# Reading a minibinder interface, one mutant at a time

The target is a response regulator receiver domain-containing protein from Bacteroides heparinolyticus.

Target sequence: MNKNFKVIIVEDVKLELKGTEEIFRHEIPNAEVIGTAMTEQEFWTLMENGVPDLVLLDLGLGGSTTIGVDICRNIIKRYPDVHVLIFTGEILNEKLWVDVLEAGADGIILKTGELLTKTDVQAVMDGKKWSSIILS

Starting minibinder, the first baseline: SSEERIRELRRLLIQIWQNNLPPEALKEAIEILKEEFDEEAEDFSEEEKALMELIIRILENMVERQERRRRR

Predicted starting complex, target first:
Amino acid sequence: MNKNFKVIIVEDVKLELKGTEEIFRHEIPNAEVIGTAMTEQEFWTLMENGVPDLVLLDLGLGGSTTIGVDICRNIIKRYPDVHVLIFTGEILNEKLWVDVLEAGADGIILKTGELLTKTDVQAVMDGKKWSSIILS
Amino acid sequence: SSEERIRELRRLLIQIWQNNLPPEALKEAIEILKEEFDEEAEDFSEEEKALMELIIRILENMVERQERRRRR
């Protein structure tokens, strides 16, 4: 699977956004980052200019998981072929997991302890439902 | 307790999601859940009823999305 696919990264913490960009550029060479957004408004402007194959979405955008869940839901509603991978430092209790699944996310990767990997991204692009942690 | 049952229902959804079942198997799971819901609905709290309805809707949306992606 060496096809190039297009990614938009949505993250409101600048240092984290830059770190995630570096992961894509150096560790996930079959991905092309076509845009980055630090706000919901910036994200929707990017979508008007070019629809990606994958959106990497921070759930805690603007200090609230409600915004991130709503963005995910609206991506899937308007662009059903786009994959959404949640990449977040938020604690995921079962209720928040269900909210994210209801919104249509294809994967959930927790920032704690591990970096986003090519395997994580490729699993989602291959159509898998993917998470870095299984709830016990 | 009702809280524990809510948590167990949420975990069930997450497990089904993580298993990457094909649409045919998801449809079977949906049928089973609907039957259990109809048989036991009067024993559920309002919160449990709402969660069961949500789970079924989420799984139905998953089937629709998987089938749509097969056709693209």
């Amino acid at each position: 699977m060496n096809k190039n696919f297009k990614v938009i990264i949505v993250e409101d913490v600048k240092l984290e956004l830059k770190g995630t960009e570096e992961i894509f550029r150096h560790e996930i060479p079959n991905a092309e980052v076509i845009g980055t957004a630090m706000t919901e408004q910036e994200f929707w402007t990017l979508m008007e200019n070019g629809v990606p194959d994958l959106v990497l979405l921070d759930l805690g955008l603007g200090g609230s998981t409600t915004i991130g869940v709503d963005i995910c839901r609206n991506i899937i509603k308007r662009y059903p072929d786009v994959h959404v991978l949640i990449f977040t430092g938020e604690i995921l209790n079962e209720k928040l997991w269900v909210d994210v699944l209801e919104a249509g996310a294809d994967g959930i990767i927790l920032k704690t302890g591990e970096l986003l990997t090519k395997t994580d991204v490729q699993a989602v692009m291959d159509g898998k439902k993917w998470s870095s942690i299984i709830l016990s | 307790s009702s809280e524990e049952r809510i948590r167990e229902l949420r975990r069930l959804l997450i497990q089904i999601w993580q298993n990457n079942l094909p649409p045919e198997a998801l449809k079977e799971a949906i049928e089973i859940l609907k039957e259990e819901f109809d048989e036991e609905a009067e024993d559920f709290s309002e919160e449990e009823k709402a969660l069961m309805e949500l789970i079924i809707r989420i799984l139905e949306n998953m089937v629709e999305r998987q089938e749509r992606r097969r056709r693209r």

Every structure and binding effect here is a computer prediction, not a measurement.

## Helix 1 and its neighbors

What happens to binding with Arg10→Lys + Arg72→Gln? The binder's Arg10, in helix 1, rests against target Glu94, Lys95 and Val98, while Arg72, at the tail, forms a salt bridge with target Asp81.

Predicted binding decreases. Lys10 no longer touches Lys95, Gln72 only grazes Asp81, and binder Arg11 loses its packing against Glu94. Either substitution could be responsible.

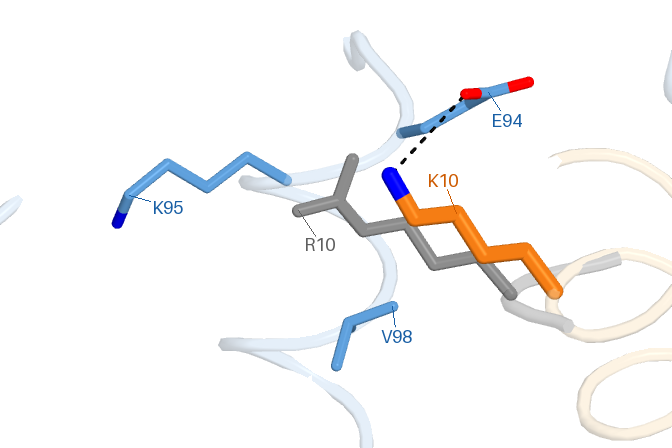
Arg10→Lys near Glu94, Lys95 and Val98, with the old side chain gray, the new one orange and target residues blue. Only one of the repeated predictions is pictured each time, with dashes for its possible hydrogen bonds; the discussion ignores those that don't recur across predictions.

Does Ile14→Val + Leu54→Val bind better or worse than the baseline? Ile14 in helix 1 leans on target Trp97; Leu54 in helix 3 just brushes target Val98 and Glu102.

Worse, the model says. Val14 has no lasting contact, Val54 stays marginal, and binder Arg11 loses its salt bridge to Glu94. Both side chains shrink, so the cost cannot be assigned to one.

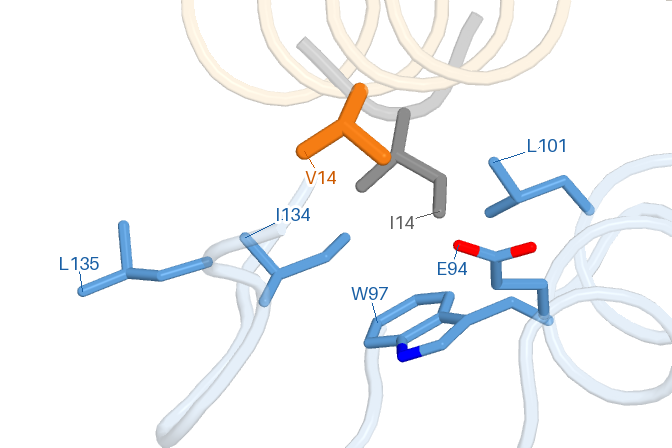
Ile14→Val near target Trp97, Leu101 and Leu135.

What would you expect from Arg11→His + Trp17→Tyr? In helix 1, Arg11 pairs with target Glu94 and hydrogen-bonds to the backbone of target Ser136. Trp17 nestles among the target's Trp97, Leu101, Asp106, Gly107, Lys129 and Trp130.

Expect much weaker binding. His11 touches Leu135 and hydrogen-bonds to Glu94, but the salt bridge is gone. Tyr17 hydrogen-bonds to the backbone of Asp106 and Gly107 but misses Trp130. The new bonds may be poor compensation for a lost charge and a smaller ring.

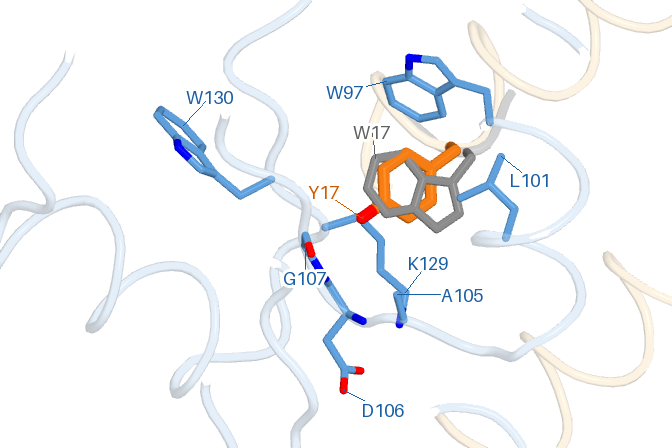
Trp17→Tyr among target Trp97, Leu101, Asp106, Gly107, Lys129 and Trp130.

## Helix 2 and the end of helix 3

How does binding respond to Ala29→Thr + Arg68→Tyr? Ala29 in helix 2 has no regular contact with the target, while Arg68 in helix 3 lies against target Pro80.

Predicted binding increases, and this mutant becomes the baseline. Thr29 stays off the interface and Tyr68 still meets Pro80. Aromatic rings often stack well on proline, a plausible explanation, although neither substitution is tested alone.

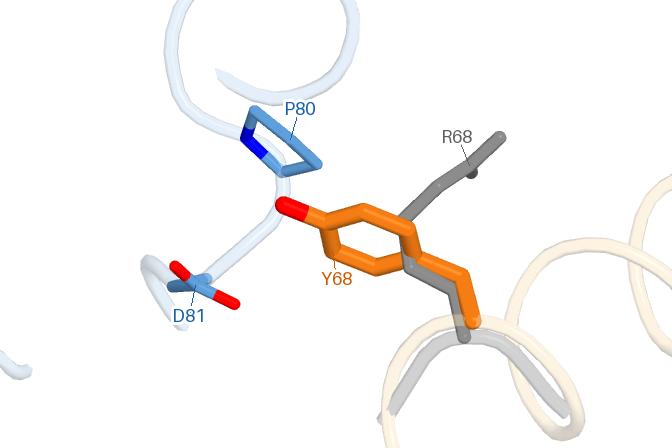
Arg68→Tyr beside target Pro80 and Asp81.

Is Asp43→Ser + Arg72→Gln better or worse? Asp43 in helix 2 sits outside the interface, and Arg72 holds its salt bridge to target Asp81.

Neither; the prediction is about the same, so the baseline stays. Ser43 makes no firm contact either, and Gln72 hardly reaches Asp81. That terminal salt bridge may be worth little.

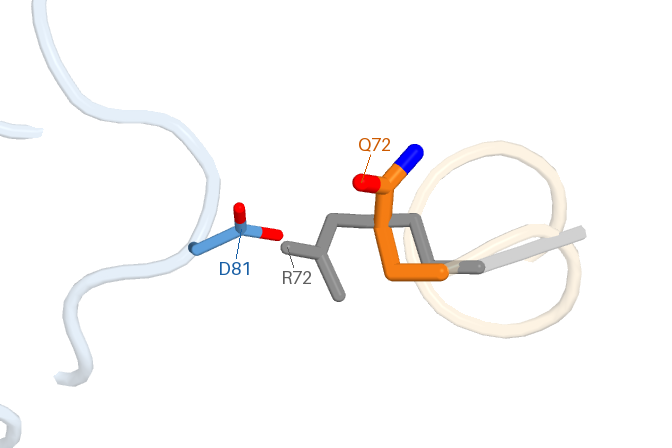
Arg72→Gln beside target Asp81.

## The middle of helix 1 and the tail

What should we expect from Leu13→Ile? Leu13 in helix 1 presses against the target's Val98 and Leu101.

Expect roughly unchanged binding. Ile13 only skims those residues, but binder Ile14 picks up target Glu94 and Val98, and binder Gln18 reaches target Trp97. The neighbors seem to take up the slack.

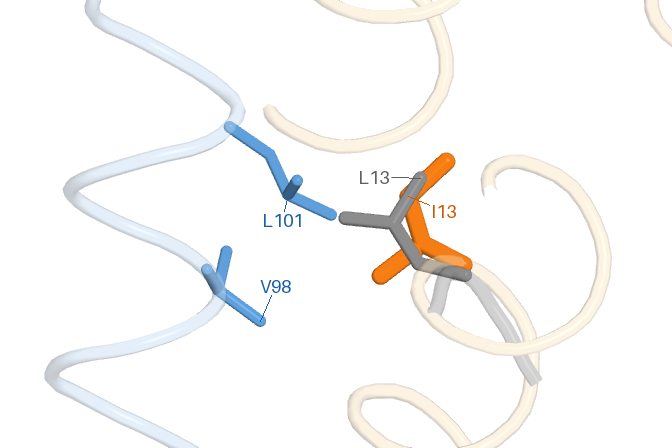
Leu13→Ile near target Val98 and Leu101.

What happens with Arg72→Gln alone, replacing the partner of target Asp81?

Predicted binding stays put. Gln72 scarcely touches Asp81, while binder Tyr68 settles against it and binder Arg69 against target His83. On this baseline the salt bridge looks dispensable, perhaps because exposed charges are already well satisfied by water.

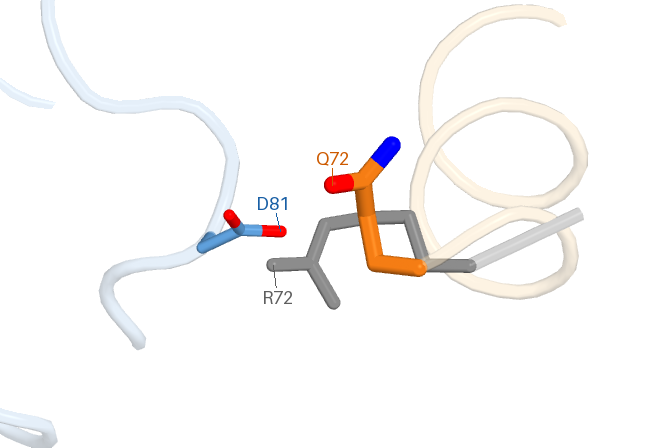
The single substitution Arg72→Gln at target Asp81.

Does Arg72→Glu, which reverses the charge facing target Asp81, make things better or worse?

Neither, according to the model. Glu72 keeps no steady contact, and binder Arg69 again meets target His83. A terminal residue can probably just turn away from a like charge.

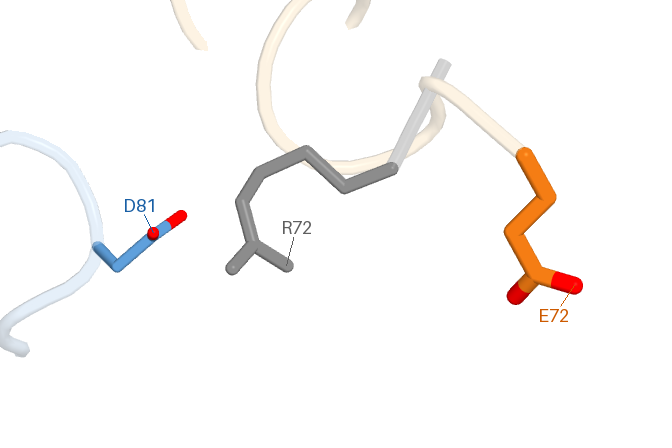
Arg72→Glu near target Asp81.

What would Ile14→Val do by itself? In the current baseline, Ile14 touches target Trp97 and Leu135.

Expect about the same binding. Val14 keeps both partners, so a smaller hydrophobic side chain appears sufficient. This hints that Leu54→Val, or the pairing, caused the earlier decline, though the baseline has since changed.

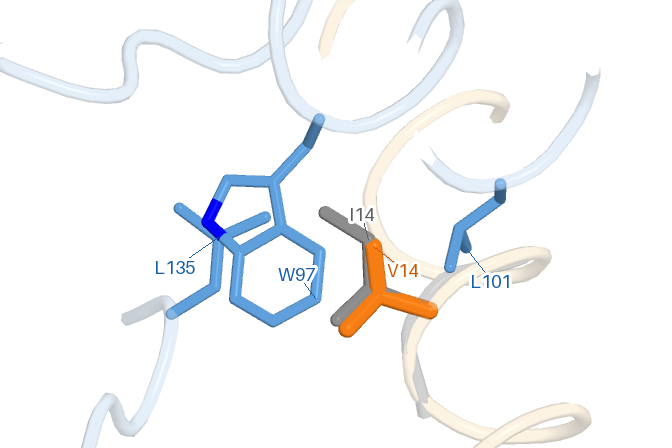
Ile14→Val with target Trp97, Leu101 and Leu135.

## Facing the target's Glu94 to Glu102 helix

Where does binding go with Arg10→Glu + Trp17→Phe? Arg10 lies across target Glu94, Lys95 and Val98, and Trp17 spans from target Trp97 and Leu101 to Trp130.

It decreases in the prediction. Glu10 loses Lys95 and puts a negative charge beside Glu94. Phe17 retains Trp97, Leu101 and Lys129 but gives up target Asp106, Gly107 and Trp130. Charge repulsion and a less completely filled site could both contribute.

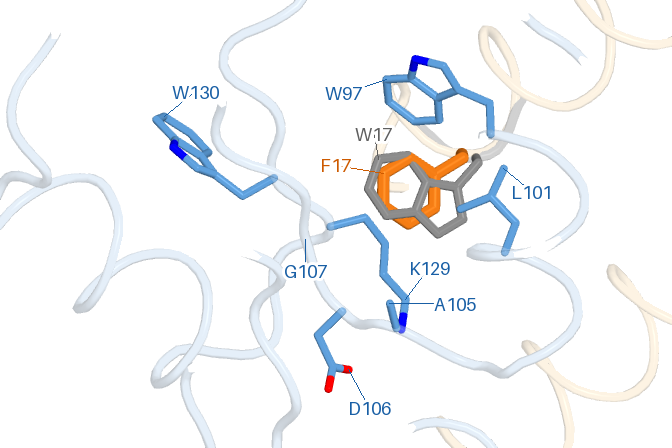
Trp17→Phe among target Trp97, Leu101, Asp106, Gly107, Lys129 and Trp130.

Would Arg11→Ser + Leu54→Ala bind better or worse? Arg11 is salt-bridged to target Glu94, and Leu54 sits at the fringe of target Val98 and Glu102.

Worse; modelled binding drops. Ser11 loses touch with the target and Ala54 stays peripheral. Binder Arg10 now pairs with Glu94 but leaves Lys95 and Val98, and binder Arg7 loses its own bridge to Glu94. This reshuffling may be costly, but so may the shortened side chain at 54.

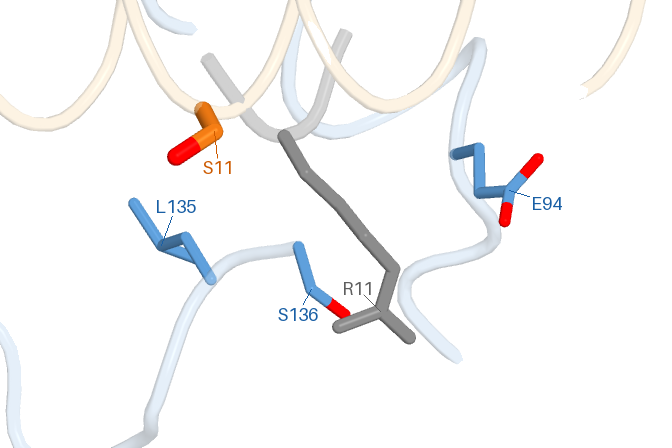
Arg11→Ser near target Glu94, Leu135 and Ser136.

What would you expect from Leu54→Asn, given the leucine's light contact with target Val98 and Glu102?

Expect weaker binding. Asn54 grazes only Glu102. Binder Arg57 gains a salt bridge to Glu102, as it does with valine or alanine at 54, yet all these mutants fare worse. The contacts explain little here; leucine's hydrophobic bulk may support the binder's own fold.

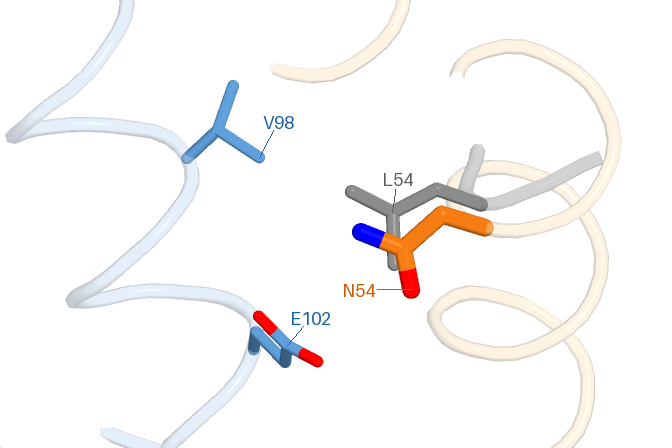
Leu54→Asn near target Val98 and Glu102.

What happens to binding with Ile58→Thr? Ile58, in helix 3, rests against target Glu102.

Predicted binding increases, giving a new baseline. Thr58 keeps that contact, and a small polar side chain may be a more comfortable neighbor for a carboxylate. The surroundings also adjust: binder Leu54 now meets Glu102 properly, Ile14 gains target Val98, and Trp17 trades target Trp97 for Ser131, while Leu13 lets go of target Leu101.

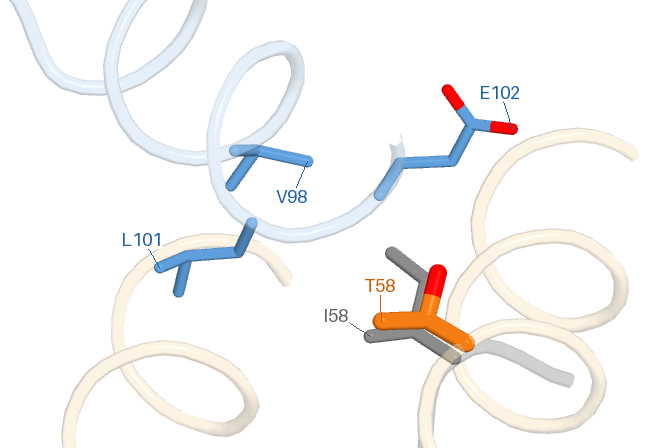
Ile58→Thr near target Val98, Leu101 and Glu102.

## Helix 2 and the start of helix 1

Is Glu39→Arg better or worse? Glu39 lies in helix 2, with no consistent target contact.

Neither; predicted binding is about the same. Arg39 also stays clear of the target, which is probably why the charge reversal goes unnoticed.

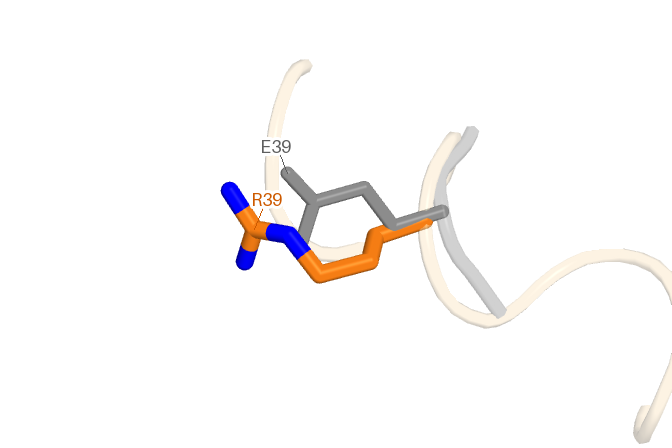
Glu39→Arg, with no target residue close enough to show.

What do you expect of Arg10→Tyr + Arg72→Gln? Arg10 still covers target Glu94, Lys95 and Val98, and Arg72 pairs with target Asp81.

Expect weaker binding. Tyr10 keeps the same neighbors, while Gln72 drifts to the edge of Asp81. Since Arg72→Gln alone was neutral on the previous baseline, suspicion falls on the tyrosine, which lacks arginine's charge and flexible reach.

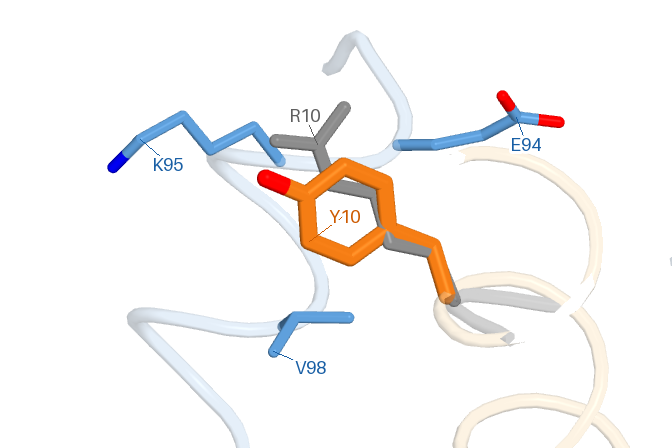
Arg10→Tyr against target Glu94, Lys95 and Val98.

How does binding change with Arg10→Tyr + Leu12→Ile? Arg10 has those same target partners, whereas Leu12 in helix 1 makes no stable target contact.

Predicted binding falls sharply. Tyr10 again keeps its neighbors and Ile12 stays off the interface, while binder Ile14 loses target Val98 and Leu13 regains target Leu101. These shifts hardly explain so large a drop. Isoleucine, branched near the backbone, might disturb the helix, but its effect is not isolated.

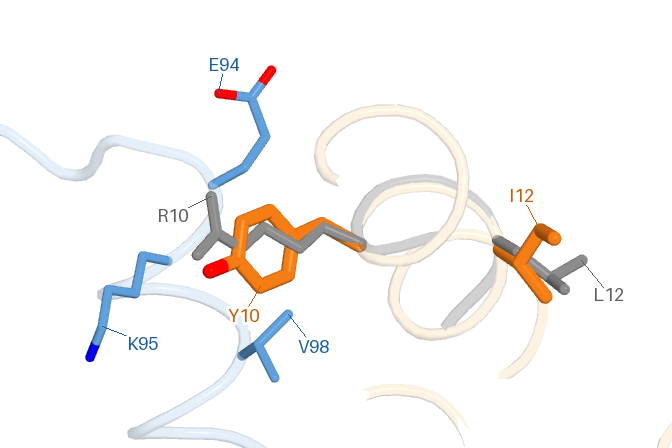
Arg10→Tyr + Leu12→Ile, with target Glu94, Lys95 and Val98.

## The whole interface

The best design carries Ala29→Thr + Ile58→Thr + Arg68→Tyr. It is predicted to bind far better than the starting binder, with a confidently modelled interface.

Final sequence: SSEERIRELRRLLIQIWQNNLPPEALKETIEILKEEFDEEAEDFSEEEKALMELIIRTLENMVERQEYRRRR

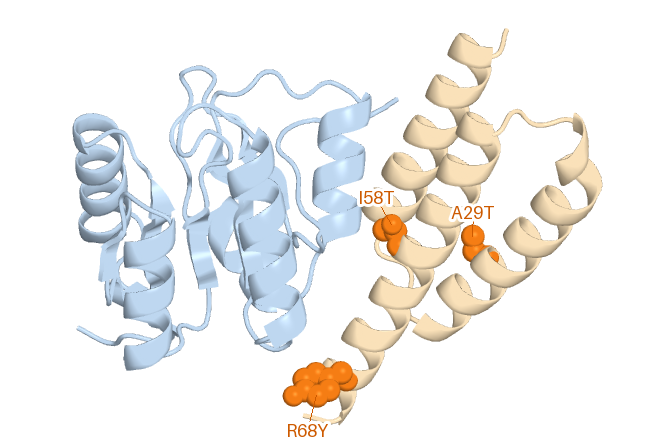
The final complex, with the target pale blue, the binder pale orange and the substituted side chains as orange spheres.

On binder helix 1, the predictions favor arginines at 10 and 11 beside target Glu94, hydrophobic residues at 13 and 14 against the surface around target Val98, and tryptophan at 17, reaching from target Leu101 to Trp130. Every mutant replacing Arg10, Arg11 or Trp17 fares worse, though each carries a second substitution.

On helix 3, they favor leucine at 54 and threonine at 58 by target Glu102, and probably tyrosine at 68 against target Pro80. Binder Arg65 and Arg69 form salt bridges with target Asp106, and binder Gln18 and Asn20 hydrogen-bond to the target's backbone, but none of these is varied.

Binder positions 39 and 72 look tolerant, as do conservative swaps at 13 and 14. The changes to avoid, as far as these predictions go, are giving up the arginines at 10 and 11, shrinking the ring at 17, and making position 54 smaller or polar.